# Nanobody mutations against a *Phocaeicola vulgatus* DNA repair and recombination domain protein

Target sequence: MFPGKIKKNKEDTKKVSFRLFKEGMKVKEIAEFRELTTGTISNHLLHYVRTGDIKLQELVDQEKINYITAHLQKFSSLPQGVKEIKEKLGEYTSYDEIRFVFEAYKKHIPA

Starting nanobody, numbered sequentially along the chain like the target: QVQLVESGGGLVQPGRSLRLSCAASGYSASLILLAWYRQAPGKQRELVASILSNGRTYYADSVKGRFTISRDNGKNTVYLQMNSLKPEDTAVYYCNVNLTPYWGQGTQVTVSS

The two are predicted to dock like this:
């Protein structure tokens, strides 16, 4: 068995997930195909949200973007992480949806 | 659905001022996050300034102290006051609401001697 993950460049791994996503695969489908968690695939795609190669709306419905953004502005300073935000927002939004929106939001209101 | 109309651009000499306006219409949700972006030829679109409904603002380092973002909630309008303009501010300026993928035509700002 080859120890490929030890020697793999993170950017190469992210690029595979990005390519599959642009070909029409959903996060769950990519995770199953690559034998990785959905959280791992979401983290790969987050890189491309940051670069603008994936539009936020490809991952999160606009209604949820608005909801998350409205709640984020209520924090007096930027939250330290997604868990803190999730505790405030409850079941309507997933960790990954919050993560995607929070990263886009941070570009507008950095700490 | 949402329509964004930017205006107020023009050709000006370095050191002069311009005031950009953006009217948002057709948007039924609250205007929570309003922003100005710009795109120079051959470059990626970049965030210039943003303002939240609670009044909190952000500015890119290259424009801090020279540009001021403001909003008129009664008119669904966002403004960008651009003072001490420099040639490197030359770009098409776009506004955005709530991180939507909708963009207007933009307004051209050209700063040249």
């Amino acid at each position: 068995m080859f120890p490929g993950k030890i020697k793999k460049n993170k950017e190469d791994t992210k690029k595979v997930s990005f390519r599959l996503f642009k070909e029409g695969m959903k996060v769950k489908e990519i995770a199953e195909f690559r034998e990785l968690t959905t959280g791992t695939i979401s983290n790969h795609l987050l890189h491309y949200v940051r670069t603008g190669d994936i539009k936020l709306q490809e991952l999160v419905d606009q209604e949820k973007i608005n909801y998350i953004t409205a709640h984020l502005q209520k924090f007096s300073s930027l939250p330290q992480g997604v868990k803190e935000i999730k505790e405030k927002l409850g079941e309507y939004t997933s960790y990954d949806e919050i993560r995607f929106v929070f990263e886009a939001y941070k570009k507008h209101i950095p700490a | 659905q949402v329509q964004l109309v930017e205006s107020g651009g023009g050709l000006v000499q370095p050191g002069r001022s311009l005031r950009l306006s953006c009217a948002a219409s057709g948007y039924s949700a609250s205007l929570i996050l309003l922003a100005w972006y710009r795109q120079a030829p051959g470059k990626q679109r970049e965030l210039v300034a943003s303002i939240l409904s609670n009044g909190r603002t952000y500015y890119a380092d290259s424009v801090k102290g020279r540009f001021t973002i403001s909003r008129d909630n009664g008119k669904n309008t966002v403004y960008l006051q651009m003072n001490s303009l420099k040639p490197e501010d030359t770009a098409v300026y776009y506004c955005n609401v709530n991180l939507t993928p909708y963009w207007g035509q933009g307004t051209q700002v050209t700063v040249s001697s």

All structures and binding effects here, however plausible, are computed rather than measured.

## Round 1: L33P

Problem: Is L33P, in the binder's CDR1, likely to strengthen binding?

Solution: No, it probably weakens it greatly. Leu33 packs against target His108, whereas the proline variant has no reliable docked arrangement. Proline shortens the side chain and removes a backbone NH, so it may disturb both the contact and the local fold.

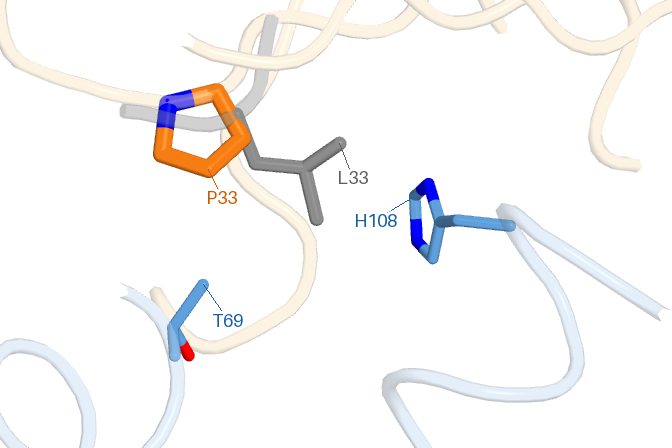
L33P near target Thr69 and His108, overlaid on the earlier pose, with the old side chain gray, the new one orange and target residues blue. Only one of the repeated predictions is pictured each time, with dashes for its possible hydrogen bonds; the description keeps to bonds found in a majority of the models.

## Round 2: I32W/Y58M/T100I

Problem: Predict the outcome of I32W/Y58M/T100I on complex formation.

Solution: Complex formation is predicted to be disfavoured. In the current lead, Ile32 rests on target Asn66, Thr69 and Ala70, Tyr58 on His108, Ile109 and Pro110, and Thr100 on Gln62. The variant cannot be placed confidently. Tryptophan may crowd the target helix, but no mutation can be singled out.

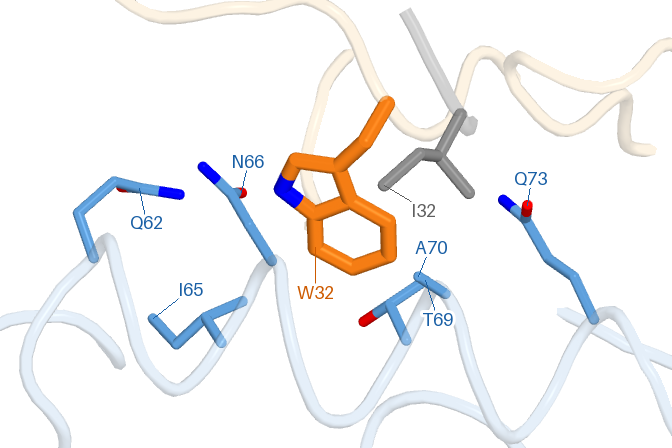
I32W with target Asn66, Thr69, Ala70 and their neighbours.

## Round 3: Y27D/L33I/Y58V

Problem: Is the Y27D/L33I/Y58V variant a stronger binder?

Solution: No, it is predicted to be weaker. The mutations remove Tyr27, which hydrogen-bonds to target Asn66, and swap two residues touching target His108 for β-branched ones. These may not reach as far, though the uncertain pose leaves the cause open.

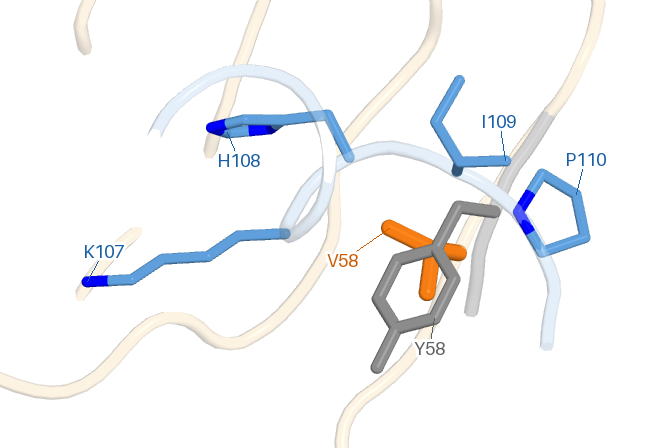
Y58V with target Lys107, His108, Ile109 and Pro110.

## Round 4: Y27D

Problem: Is Y27D alone, in CDR1, likely to strengthen binding?

Solution: No, it probably weakens it. Tyr27's hydrogen bond to target Asn66 gives way to a variant with no dependable pose. The missing bond is one candidate explanation, and placing a charge beside neutral target amides is another.

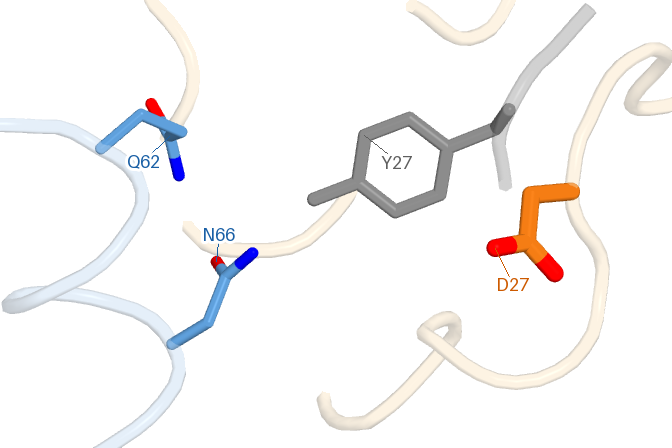
Y27D, overlaid on the earlier pose, near target Gln62 and Asn66.

## Round 5: T100F

Problem: How does T100F, in CDR3, affect complex formation?

Solution: Complex formation is predicted to be disfavoured. Thr100 lies against target Gln62, and with phenylalanine the docking becomes uncertain. A large nonpolar ring plausibly fits poorly at this polar edge.

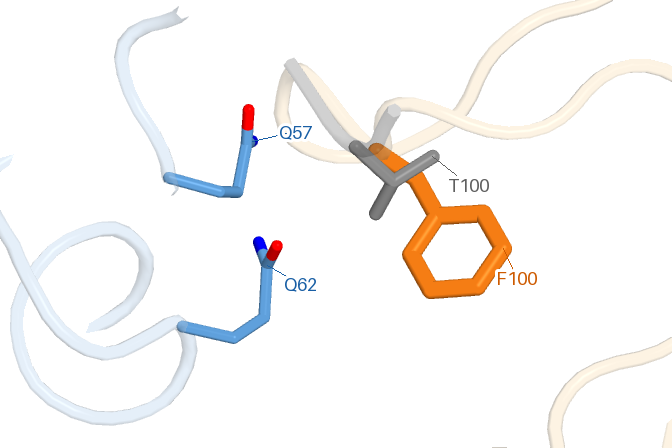
T100F with target Gln57 and Gln62.

## Round 6: Y58N

Problem: Is the CDR2 variant Y58N a stronger binder?

Solution: Yes, it is predicted to be stronger. Tyr58 packs on target His108, Ile109 and Pro110. Asn58 gives up Ile109 but keeps the other two and adds a hydrogen bond to the His108 backbone. That bond seems to outweigh the lost packing, including binder Tyr37's against His108. Y58N joins the current lead.

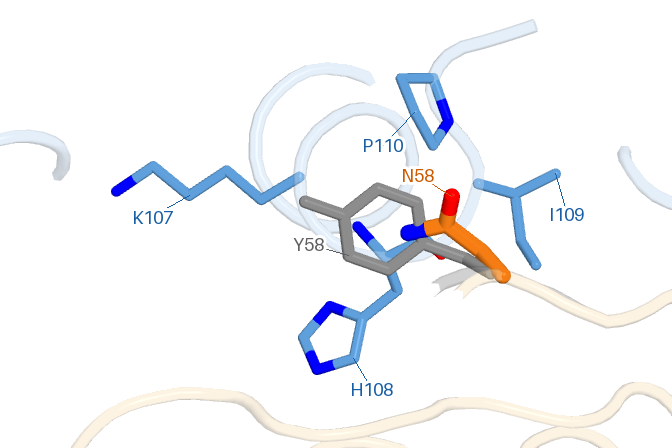
Y58N with target Lys107, His108, Ile109 and Pro110.

## Round 7: R56N

Problem: Is R56N, also in CDR2, likely to strengthen binding?

Solution: No, it probably weakens it greatly. Arg56 lays its long side chain on target Ile109 and hydrogen-bonds to the Ala111 backbone. The asparagine variant finds no convincing pose, perhaps because its short side chain cannot do both jobs.

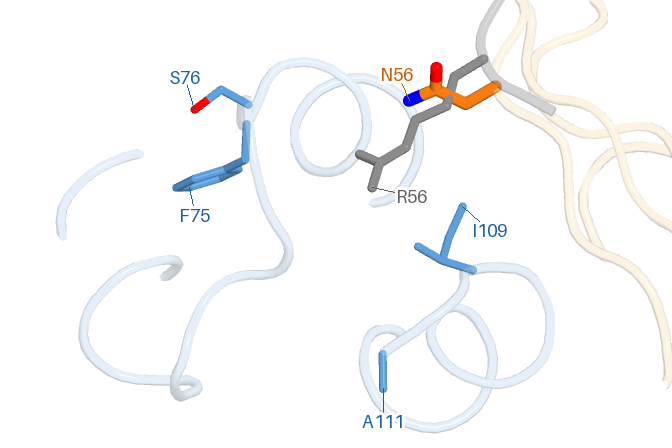
R56N with target Phe75, Ser76, Ile109 and Ala111.

## Round 8: N54L

Problem: Predict the outcome of N54L, in CDR2, on complex formation.

Solution: Complex formation is predicted to be favoured. Asn54 hydrogen-bonds to the backbone of target Gln73. Leu54 bonds to Gln73 through its own backbone and also packs against it, so the gain likely comes from adding nonpolar contact while retaining a polar link. Binder Thr100 loosens from target Gln62. The current lead now carries N54L/Y58N.

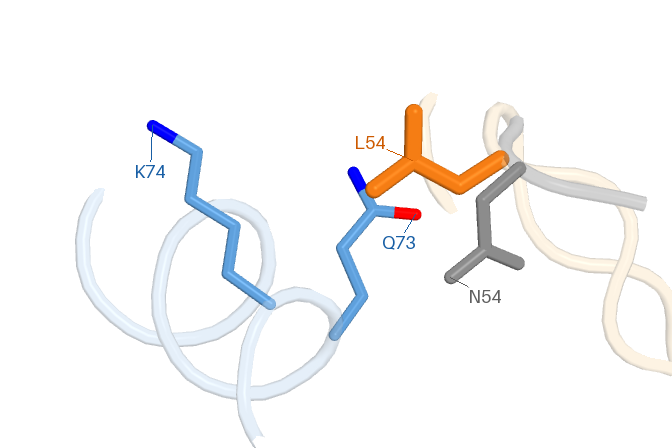
N54L with target Gln73 and Lys74.

## Round 9: S50A/L52F/P101G

Problem: Is the S50A/L52F/P101G variant a stronger binder?

Solution: No, it is predicted to be weaker. Ala50 still touches target His108 but lacks Ser50's hydrogen bond to its backbone. Phe52 adds His108 to Leu52's target partners, Gln73, Tyr105 and Ile109. Gly101 trades proline's packing on target Gln57 for a backbone hydrogen bond.

Elsewhere, binder Arg56 gains a bond to the target Phe75 backbone and Asn58 reaches Ile109, while binder Leu99 leaves His108. The losses around His108, or a floppier CDR3, may outweigh the additions.

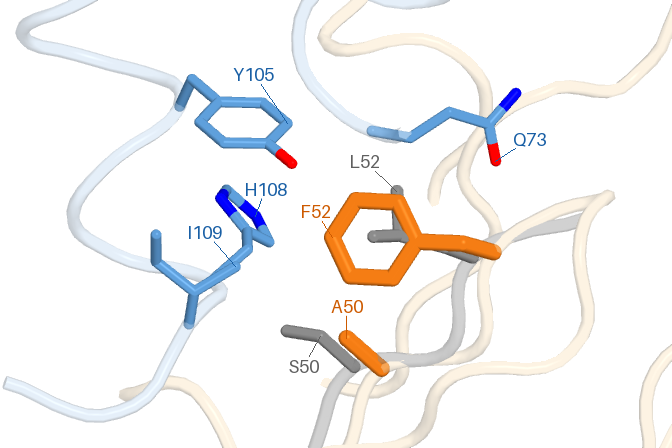
L52F and S50A with target Gln73, Tyr105, His108 and Ile109.

## Round 10: S50P/R56Y/T100I

Problem: Is S50P/R56Y/T100I likely to strengthen binding?

Solution: No, it probably weakens it. Pro50 keeps Ser50's packing on target His108 but loses its hydrogen bond. Tyr56 meets target Ile109 as arginine does, and Ile100, like threonine, only grazes target Gln57 and Gln62. Binder Asn58 also loses its His108 bond, and Leu99 withdraws from target Leu56 and Ile65. These scattered losses could explain the decline, without identifying the responsible mutation.

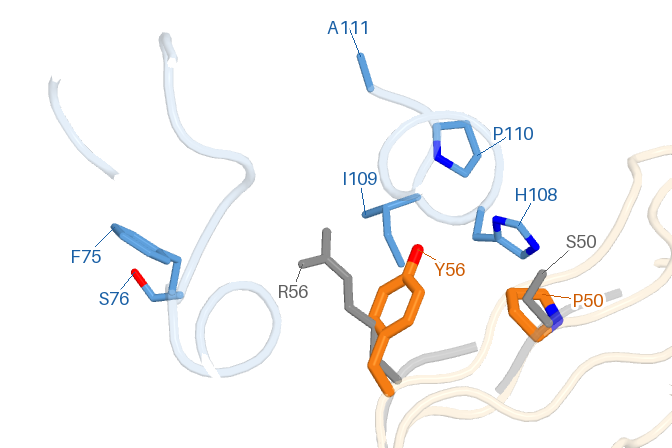
R56Y and S50P with target Phe75, Ser76, His108, Ile109 and their neighbours.

## Round 11: R56Y

Problem: How does R56Y alone affect complex formation?

Solution: Complex formation is predicted to be strongly disfavoured. Arg56 packs on target Ile109, whereas Tyr56 here merely brushes target Gln73, and binder Asn58 again loses its bond to the His108 backbone. A rigid ring seems a poor substitute for arginine's flexible reach. The contacts do not explain why the previous triple mutant suffers less.

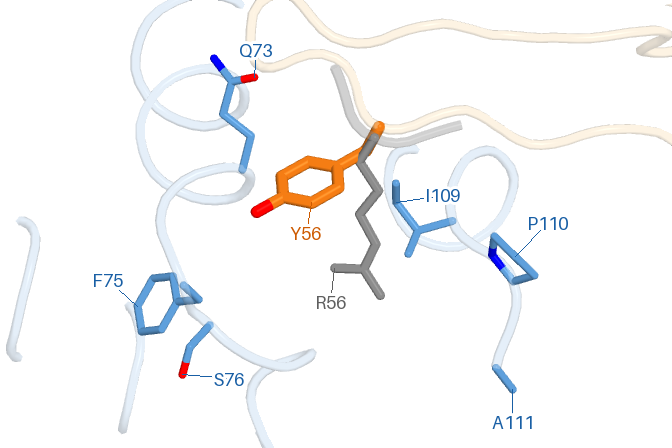
R56Y with target Gln73, Phe75, Ser76, Ile109 and their neighbours.

## Round 12: L33S

Problem: Is the L33S variant a stronger binder?

Solution: No, it is predicted to be much weaker. Small, polar serine replaces the leucine that lies against target His108, and no trustworthy pose emerges. Together with L33P, this suggests that the position needs leucine's nonpolar bulk and reach.

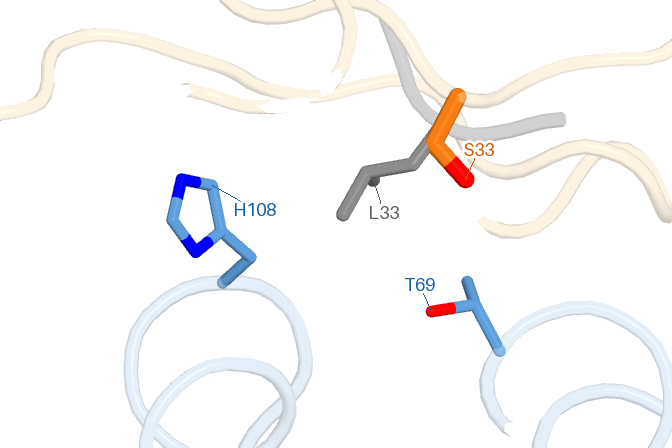
L33S, overlaid on the earlier pose, near target Thr69 and His108.

## Round 13: Y27K/I32F/N98D

Problem: Is Y27K/I32F/N98D likely to strengthen binding?

Solution: No, it probably weakens it greatly. Binder Tyr27, Ile32 and Asn98 all contact target Asn66, and the Asn98 backbone also bonds to target Gln62. The variant's placement is unresolved. Two new charges and a ring may overload this patch, but their effects cannot be separated.

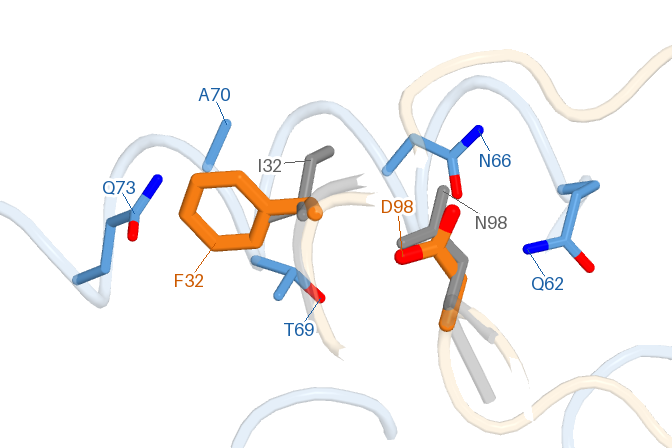
I32F and N98D, overlaid on the earlier pose, with target Gln62, Asn66, Thr69, Ala70 and Gln73.

## Round 14: Y27V/A29G/T100G

Problem: Predict the outcome of Y27V/A29G/T100G on complex formation.

Solution: Complex formation is predicted to be favoured. Tyr27's hydrogen bond and Ala29's faint contact with target Asn66 disappear, and neither replacement touches the target consistently. Gly100, like threonine, only skims target Gln57 and Gln62. Meanwhile, binder Leu99 gains packing on target Ala104, and Ser50's hydrogen bond shifts from the backbone of target His108 to its side chain.

Smaller peripheral residues may let the core settle, though none earns individual credit. Tyr27's bond appears dispensable here, which points toward aspartate itself as the trouble in round 4. All three mutations join the current lead.

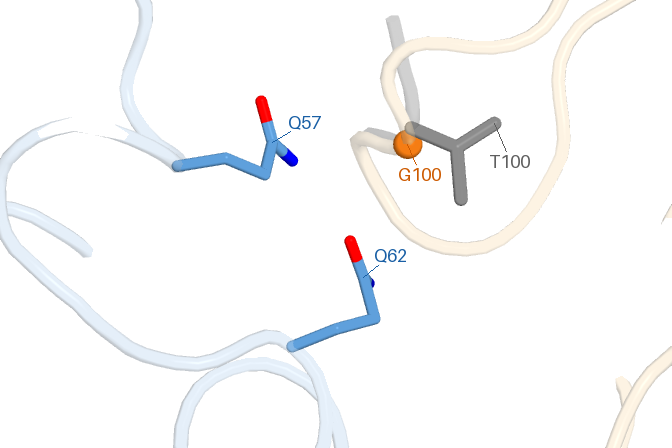
T100G with target Gln57 and Gln62.

## Round 15: L52I/N58D/G100V

Problem: Is the L52I/N58D/G100V variant a stronger binder?

Solution: No, it is predicted to be much weaker, and its pose is uncertain. Ile52 reshapes the side chain facing target Gln73, Tyr105 and Ile109, and Val100 restores bulk near target Gln57 and Gln62. Asp58 lacks the amide NH₂ with which Asn58 could donate a bond to the target His108 backbone. Any of these may contribute.

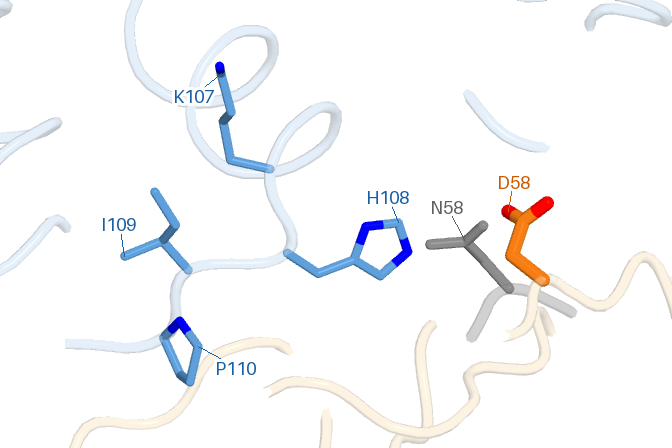
N58D with target Lys107, His108, Ile109 and Pro110.

## Round 16: L52A

Problem: Is L52A, in CDR2, likely to strengthen binding?

Solution: No, it probably weakens it. Leu52 packs on target Gln73, Tyr105 and Ile109, while alanine loses Tyr105 and scarcely reaches the others. Binder Leu33 picks up Ile109, Tyr37 stops packing on target His108, and Ser50's bond returns to the His108 backbone. This rearrangement apparently cannot make up for the vacated space.

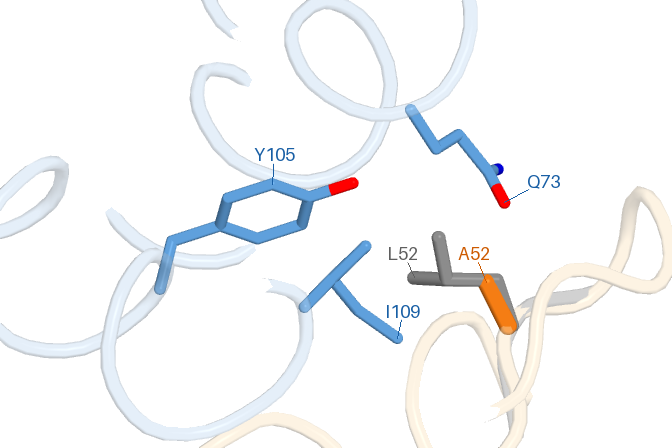
L52A with target Gln73, Tyr105 and Ile109.

## What this target wants from a binder

The best design comes from round 14 and carries Y27V/A29G/N54L/Y58N/T100G. It has a confidently modelled interface and is predicted to bind far better than the starting nanobody.

Final sequence: QVQLVESGGGLVQPGRSLRLSCAASGVSGSLILLAWYRQAPGKQRELVASILSLGRTNYADSVKGRFTISRDNGKNTVYLQMNSLKPEDTAVYYCNVNLGPYWGQGTQVTVSS

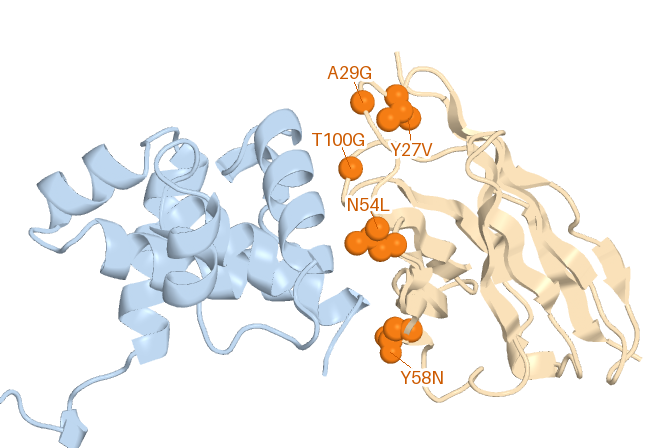
The final complex, with the target pale blue, the binder pale orange and side chains that differ from the start as orange spheres.

The predictions favour surrounding target His108 with both nonpolar and hydrogen-bonding groups. Binder Leu33, Leu47 and Leu99 pack against it, Tyr37 and Ser50 bond to it, and the small amide of Asn58 bonds to its backbone.

In CDR2, they favour leucine at 52 against target Gln73, Tyr105 and Ile109, and leucine at 54 against Gln73 and Lys74, with binder Ser53 also bonding to Gln73. Position 56 prefers long, flexible arginine, which in the final model packs on target Ile109 and bonds to the Phe75 and Ser76 backbones.

Two aliphatic residues cover the target helices: binder Ile32 on Asn66, Thr69 and Ala70, and Leu99 on Leu56, Ile65 and Ala104. Neither is mutated alone, so their importance is inferred from contacts. Small, uncharged residues at binder positions 27, 29 and 100 are favoured as a group.

The predictions argue against proline or serine at binder position 33, alanine at 52, asparagine or tyrosine at 56, aspartate at 27 and phenylalanine at 100. Aromatics at 32 and removal of the Ser50 hydroxyl also warrant caution, although they appear only in combined mutations.